# Mutations in an antibody Fv directed at Si:dkeyp-80c12.8

The target is Si:dkeyp-80c12.8 from Danio.

Target sequence: MKKLCAVCILVIFTHDLARVSYTVMALKCNLCISKGTSLQCTPSVQTCFGSFDVCTHIQLRPQILGSASIRSCMTRSFCLIYTLNEDVNATCCNTDLCN

Starting Fv, numbered sequentially along each chain: VH: QVQLVQSGAEVKKPGASVKVSCKASGYSFTSLILSWVRQAPGQGLEWMGVIFPGLTPKYAQKLQGRVTMTTDTSTSTAYMELRSLRSDDTAVYYCARDGDPGLDVWGQGTTVTVSS VL: DIQMTQSPSSLSASVGDRVTITCRASEDVEQWLSWYQQKPGKAPKLLIYAASKLHTGVPSRFSGSGSGTDFTLTISSLQPEDFATYYCQQTTLPSTFGQGTKLEIK

In silico complex, binder last:
Amino acid sequence: MKKLCAVCILVIFTHDLARVSYTVMALKCNLCISKGTSLQCTPSVQTCFGSFDVCTHIQLRPQILGSASIRSCMTRSFCLIYTLNEDVNATCCNTDLCN
Amino acid sequence: QVQLVQSGAEVKKPGASVKVSCKASGYSFTSLILSWVRQAPGQGLEWMGVIFPGLTPKYAQKLQGRVTMTTDTSTSTAYMELRSLRSDDTAVYYCARDGDPGLDVWGQGTTVTVSS
Amino acid sequence: DIQMTQSPSSLSASVGDRVTITCRASEDVEQWLSWYQQKPGKAPKLLIYAASKLHTGVPSRFSGSGSGTDFTLTISSLQPEDFATYYCQQTTLPSTFGQGTKLEIK
């Protein structure tokens, strides 16, 4: 796929980021999903399971109509993929509640 | 079974280009980053860059301007092209996937020899 | 690009010895460091990811530690099959490898 559309990015976000798991040395991340032009929400705490080893904050860039923002647990590999996408600003961090 | 199968050995002259292919099977090609790594004879591993289908590759600074990485999702194949070859580009070239964890599956390697 | 310096460049040890190999990053890479084993004529094999996590199927005598800039791979009781060259890789983007450590078994 040469280019990910904003709607496709949002669908992938909601499907992949809704997963919650438990591990022995679990990272804790802010969980917050925001739609439309408002990026504010009240985060809850998500405990990361298994291979979910980063907290992410992914925002559609302002030029994208239908903006969305997600903060959650994520695998580092998926988070790095979003950092390569020109249509989003993505951060990947690995301390509790860093997103 | 997850596999990365690379194209065969190449012999090139200085100034030429080489394009190495890496065909993926056994996993979703569009789900993971693919890395290219090379190793000159008797030397260490050198990271060349990464690609994810549809996104802009990221390259080692040393190779910027001489390397192009592409993908063909219809054949689940990644390509690495190195231009303006020099004798110190003689190496085994590997593709490897980032399986989260790390580079967990490697291709068999492609020997590229650059000699005058 | 972040430079990775591995030490020692080579070492010899006996079966049963405890072996440590170090890797230093020129910048903070958090825990994003992997270790690989490579035998002659073969592709590298992942041992450790995220500084300290053991990849599936790797013997428990291998362990990794460190964060930030200083990292260590330890083999607690060296076995004959551990004769190989070992590489660290910082896995931020752009990524880089250390120059390698050749382990010879006496």

All structures and effects on binding described here are computed, not measured.

## Heavy I33V

The starting Fv is the first reference. Its heavy Ile33, in CDR-H1, rests against Leu80, Ile81 and Leu84 of a target helix. Under I33V, predicted affinity falls sharply. No reliable bound structure emerges, but valine may be too short to fill this hydrophobic contact.

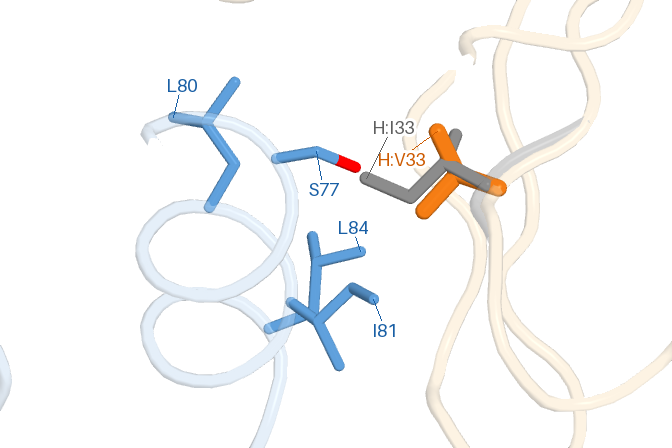
Heavy I33V overlaid on the reference pose, with the old side chain gray, the new one orange and target Leu80, Ile81 and Leu84 blue. The close-ups each come from a single predicted structure, whose polar contacts are dashed; the text goes by what most predictions agree on, which may be fewer bonds.

## Heavy K58F

Heavy Lys58, in CDR-H2, grazes target Leu84. K58F is predicted to harm binding. The variant cannot be placed with confidence, and so faint an original contact does not explain the loss.

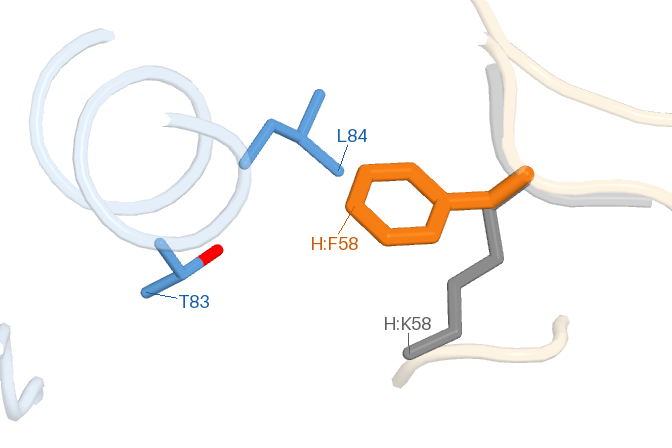
Heavy K58F overlaid on the reference pose, beside target Thr83 and Leu84.

## Light W32F

Light Trp32, in CDR-L1, lies against target Asp53, Val54, Arg76 and Asn94. Compared with the reference, W32F produces tighter modelled binding, and this design becomes the reference.

Phenylalanine gives up target Asp53 and reaches Cys92 and Cys93. Heavy Asp98 gains a salt bridge to target Arg76, and light Glu30 engages target Cys93 and Asn94, although light Gln31 and Thr91 each lose a hydrogen bond. The smaller ring probably lets the surrounding loops settle more favorably.

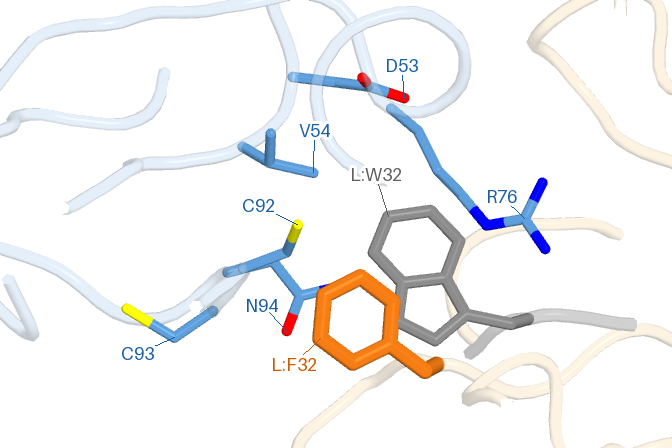
Light W32F among target Asp53, Val54, Arg76, Cys92, Cys93 and Asn94.

## Heavy I33Y

Heavy Ile33 now touches target Leu80 and Ile81. With I33Y, the Fv is expected to be a much poorer binder than the reference. Its placement is uncertain, but a bulky ring with a polar tip plausibly fits badly here. Together with valine, this suggests a narrow tolerance for size and shape.

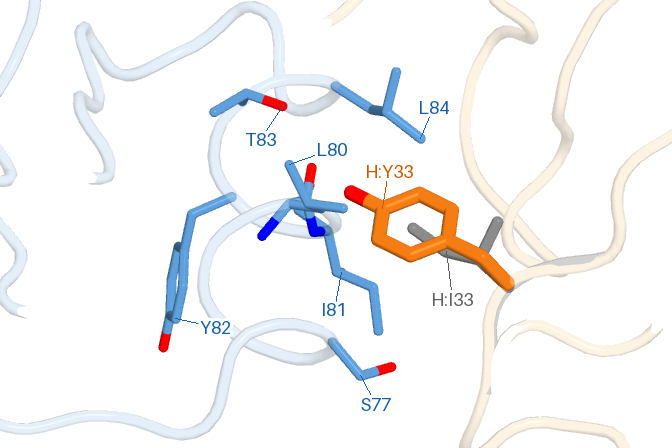
Heavy I33Y overlaid on the reference pose, near target Leu80, Ile81 and Leu84.

## Heavy L32P

Heavy Leu32, in CDR-H1, only brushes target Ser77. The prediction for L32P is a large setback. No dependable complex results. Proline restricts the backbone and may distort the loop that presents heavy Ile33.

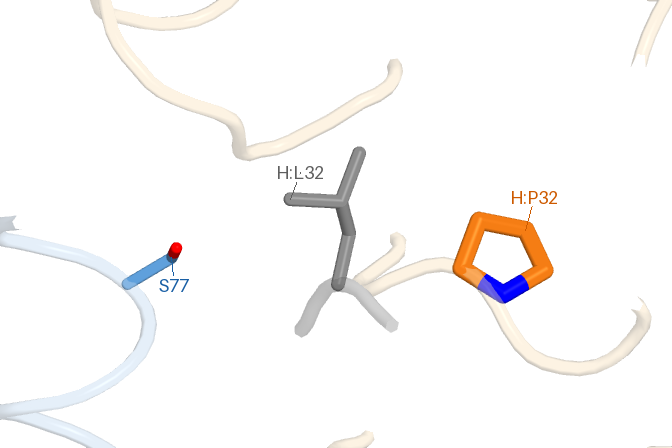
Heavy L32P beside target Ser77.

## Heavy T56V

Heavy Thr56, in CDR-H2, hydrogen-bonds to Glu86 in a target loop. Under T56V, computed affinity holds steady, and the reference keeps threonine. Valine skims target Leu84 and Glu86, while heavy Leu55 regains contact with target Asn85. The lost bond may be worth little in competition with water, or the added packing may offset it.

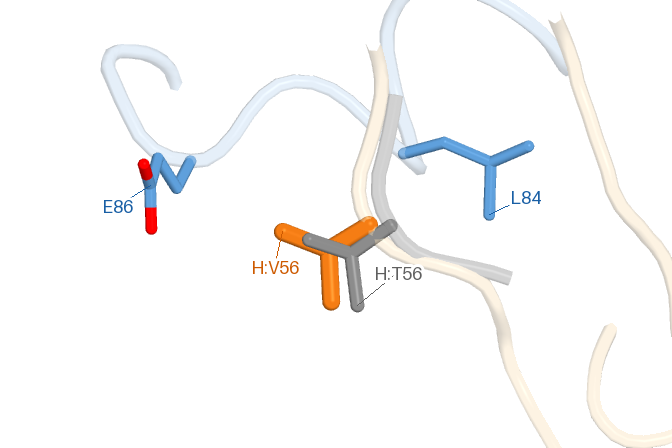
Heavy T56V with target Leu84 and Glu86.

## Heavy D100V

Heavy Asp100, in CDR-H3, sits against target Ser77 and hydrogen-bonds to its backbone. For modelled binding, D100V is harmful. The new contacts cannot be assigned reliably, but valine's side chain cannot accept a hydrogen bond, which probably contributes.

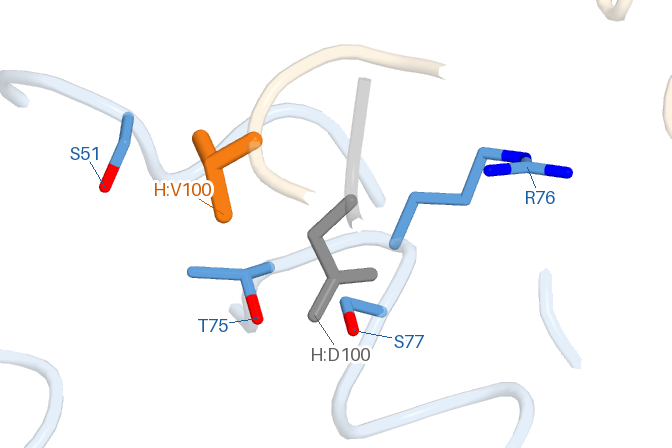
Heavy D100V near target Thr75, Arg76 and Ser77.

## Heavy D100Q

D100Q replaces the same aspartate, the partner of target Ser77, with a longer, neutral amide. It produces looser predicted binding than the reference. Glutamine leans on target Thr75 and does not bond to Ser77. Polarity alone seems insufficient without aspartate's length or charge.

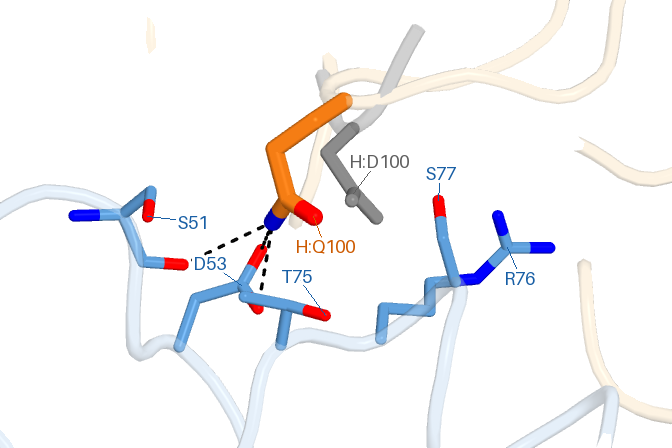
Heavy D100Q near target Asp53, Thr75, Arg76 and Ser77.

## Light Q31Y

Light Gln31, in CDR-L1, bonds to target Asn94 through its own backbone. Q31Y is expected to give a better binder and joins W32F in the reference.

Tyrosine keeps that bond and lays its ring against target loop residues Asn94 and Thr95. Light Glu30 also bonds to target Thr95, and heavy Ile33 and Leu55 gain packing, while heavy Asp100 loses some. Broader coverage of the target loop is the likely benefit.

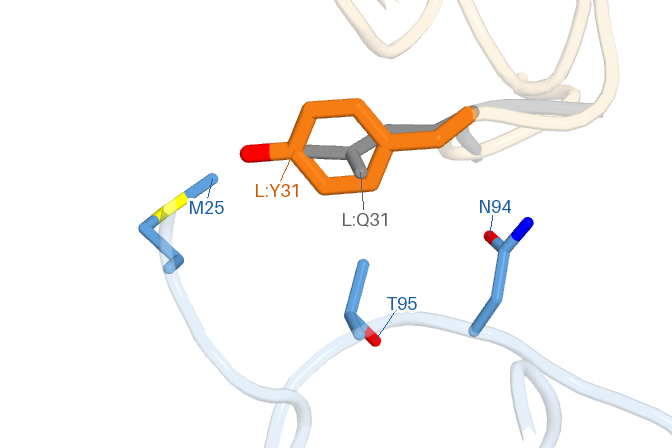
Light Q31Y with target Asn94 and Thr95.

## Heavy F52H

Heavy Phe52, in CDR-H2, contacts Ile81 on the target helix. F52H amounts to a predicted improvement and is carried forward.

Histidine still meets target Ile81. Heavy Val50 now reaches target Leu84, heavy Thr56 rests against target Glu86, and the heavy Asp100 backbone bonds to target Ser77. In exchange, heavy Ile33 leaves target Leu84, and light Glu30 loses its bond to target Thr95. The smaller ring may help indirectly, by letting its neighbors approach.

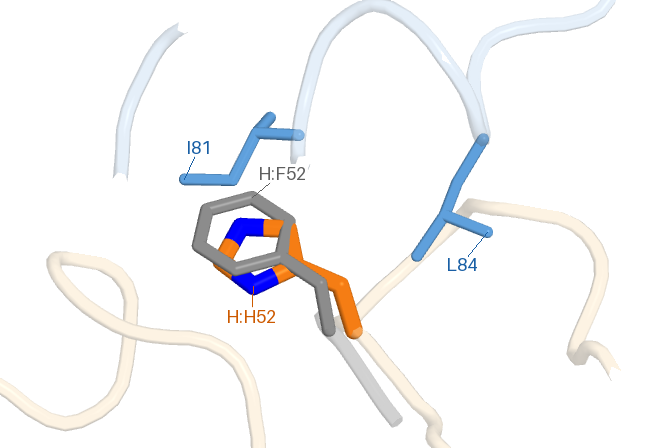
Heavy F52H beside target Ile81 and Leu84.

## Light L93V

Light Leu93, in CDR-L3, lies against target Leu80. Under L93V, predicted affinity is essentially unchanged, so the reference stands. Valine scarcely reaches target Leu80, and the heavy Asp100 backbone loses its bond to target Ser77. Neither contact appears decisive.

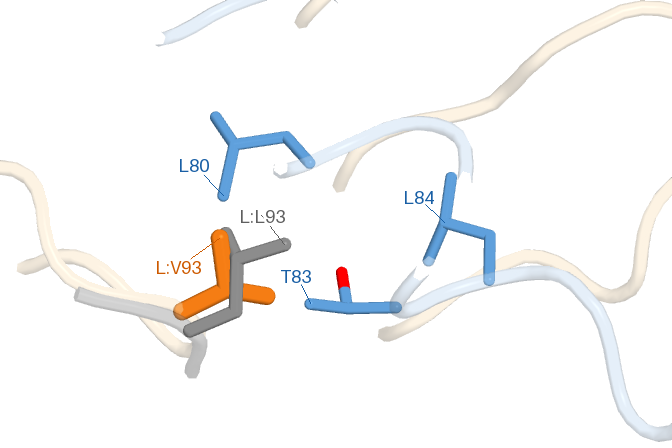
Light L93V with target Leu80, Thr83 and Leu84.

## Heavy L103M and light E30Q

This design pairs heavy L103M with light E30Q. Heavy Leu103, in CDR-H3, has no persistent target contact. Light Glu30, in CDR-L1, touches target Cys93 and Thr95 and bonds to the backbone of Asn94. The pair benefits computed binding, and both mutations enter the reference.

Methionine likewise makes no lasting contact, and glutamine reproduces those of glutamate. Heavy Asp100 trades its backbone bond to target Ser77 for packing. These contacts do not explain the gain, and neither mutation can be credited alone.

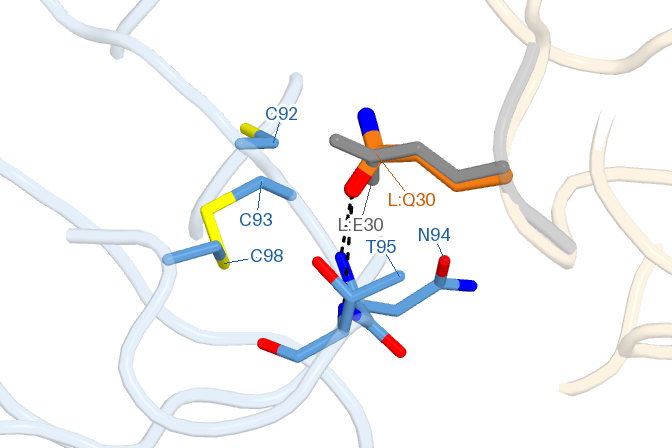
Light E30Q beside target Cys93, Asn94 and Thr95.

## Light F32N

Light Phe32 nestles among target Val54, Arg76, Cys92, Cys93 and Asn94. Relative to the reference, F32N produces far looser predicted binding.

Asparagine offers just a hydrogen bond to target Asn94. Target Arg76 loses its salt bridge with heavy Asp98 and its bond to heavy Gly99, turning instead to heavy Pro101 and light Thr91. The new bonds apparently cannot replace the ring's packing and the network around it.

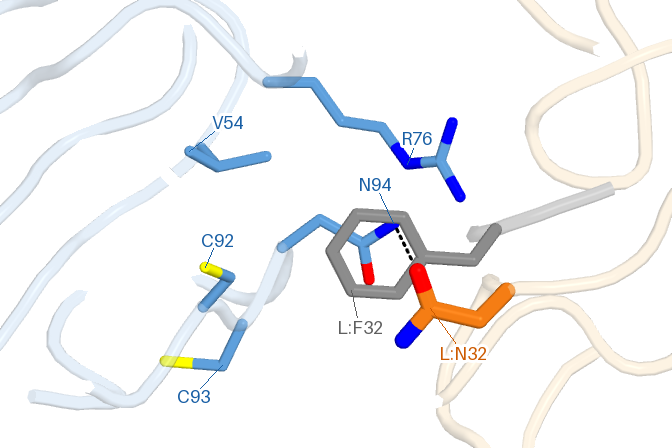
Light F32N among target Val54, Arg76, Cys92, Cys93 and Asn94.

## Light Y31N

Light Tyr31 covers target Asn94 and Thr95, with a backbone bond to the former. With Y31N, the Fv is expected to bind less well than the reference. The backbone bond survives, but the packing disappears, as does a salt bridge between light Lys53 and target Asp53. A small amide probably offers too little surface.

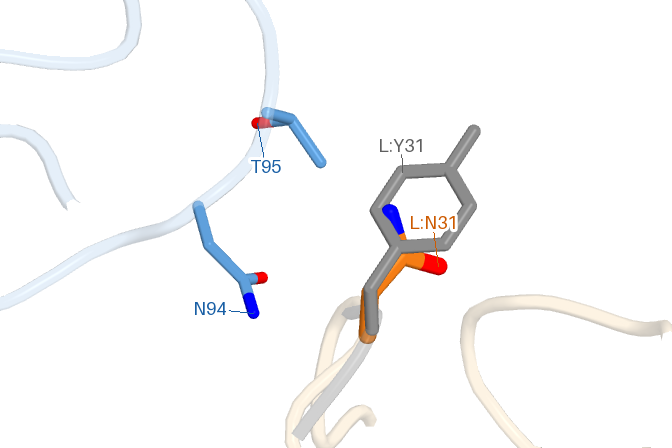
Light Y31N with target Asn94 and Thr95.

## Heavy L32Y

Heavy Leu32 remains in marginal contact with target Ser77. L32Y is computed to be a neutral change and is not retained. Tyrosine only grazes target Ser77 and Ile81, while the heavy Asp100 backbone regains its bond to target Ser77. Tolerance of this large ring suggests that proline's penalty arises from the backbone.

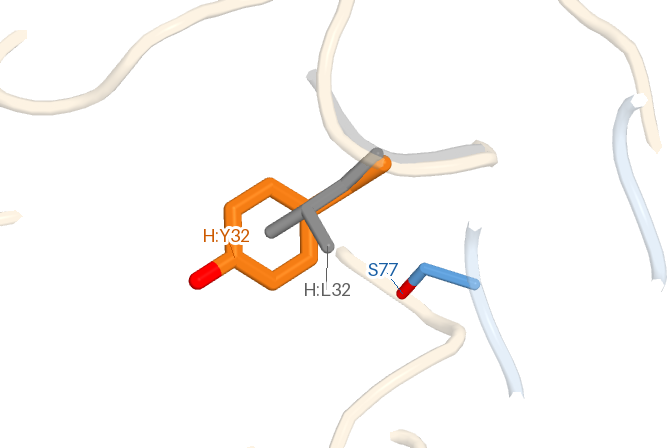
Heavy L32Y beside target Ser77.

## Light Y31T

Y31T puts threonine where the light Tyr31 ring meets target Asn94 and Thr95. The mutation is predicted to harm binding. Threonine keeps the backbone bond and adds a side-chain bond to target Asn94, and light Thr91 gains one to target Arg76. However, the ring's packing is gone, light Gln30 leaves target Thr95, and the light Lys53 salt bridge breaks. As with asparagine, lost surface contact is the likely cost.

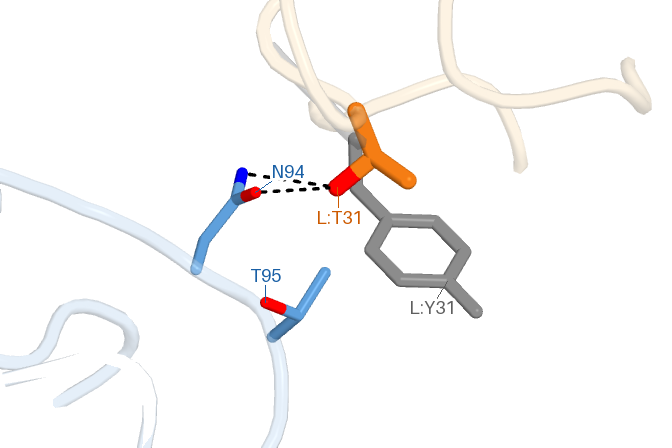
Light Y31T with target Asn94 and Thr95.

## The final design and what the target favors

The best design carries heavy F52H and L103M with light E30Q, Q31Y and W32F. It is predicted to bind far better than the starting Fv, through a confidently modelled interface.

Final Fv: VH: QVQLVQSGAEVKKPGASVKVSCKASGYSFTSLILSWVRQAPGQGLEWMGVIHPGLTPKYAQKLQGRVTMTTDTSTSTAYMELRSLRSDDTAVYYCARDGDPGMDVWGQGTTVTVSS VL: DIQMTQSPSSLSASVGDRVTITCRASEDVQYFLSWYQQKPGKAPKLLIYAASKLHTGVPSRFSGSGSGTDFTLTISSLQPEDFATYYCQQTTLPSTFGQGTKLEIK

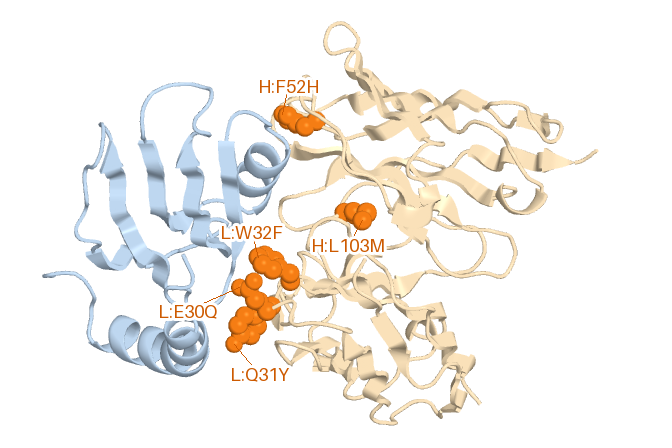
The final complex, with the target pale blue, the binder pale orange and the side chains that differ from the start as orange spheres.

The predictions favor aromatic side chains in CDR-L1: tyrosine at light 31 over target Asn94 and Thr95, and phenylalanine, in preference to tryptophan, at light 32 against target Val54, Arg76 and Cys92 to Asn94. Along the target helix, they favor isoleucine at heavy 33 and the compact histidine ring at heavy 52, accompanied by hydrophobic heavy Val50 and Leu55. CDR-H3 supplies polar anchors, with heavy Asp98 and Gly99 holding target Arg76. Heavy Asp100 bonds to target Ser77 and is preferred to valine or glutamine, although it ends up near the like charge of target Asp53.

The predictions argue against small polar residues at light 31 and 32, valine or tyrosine at heavy 33, proline at heavy 32 and phenylalanine at heavy 58, while heavy 56 and light 93 tolerate valine. On this surface, they favor keeping a well-fitted ring over exchanging it for an extra hydrogen bond.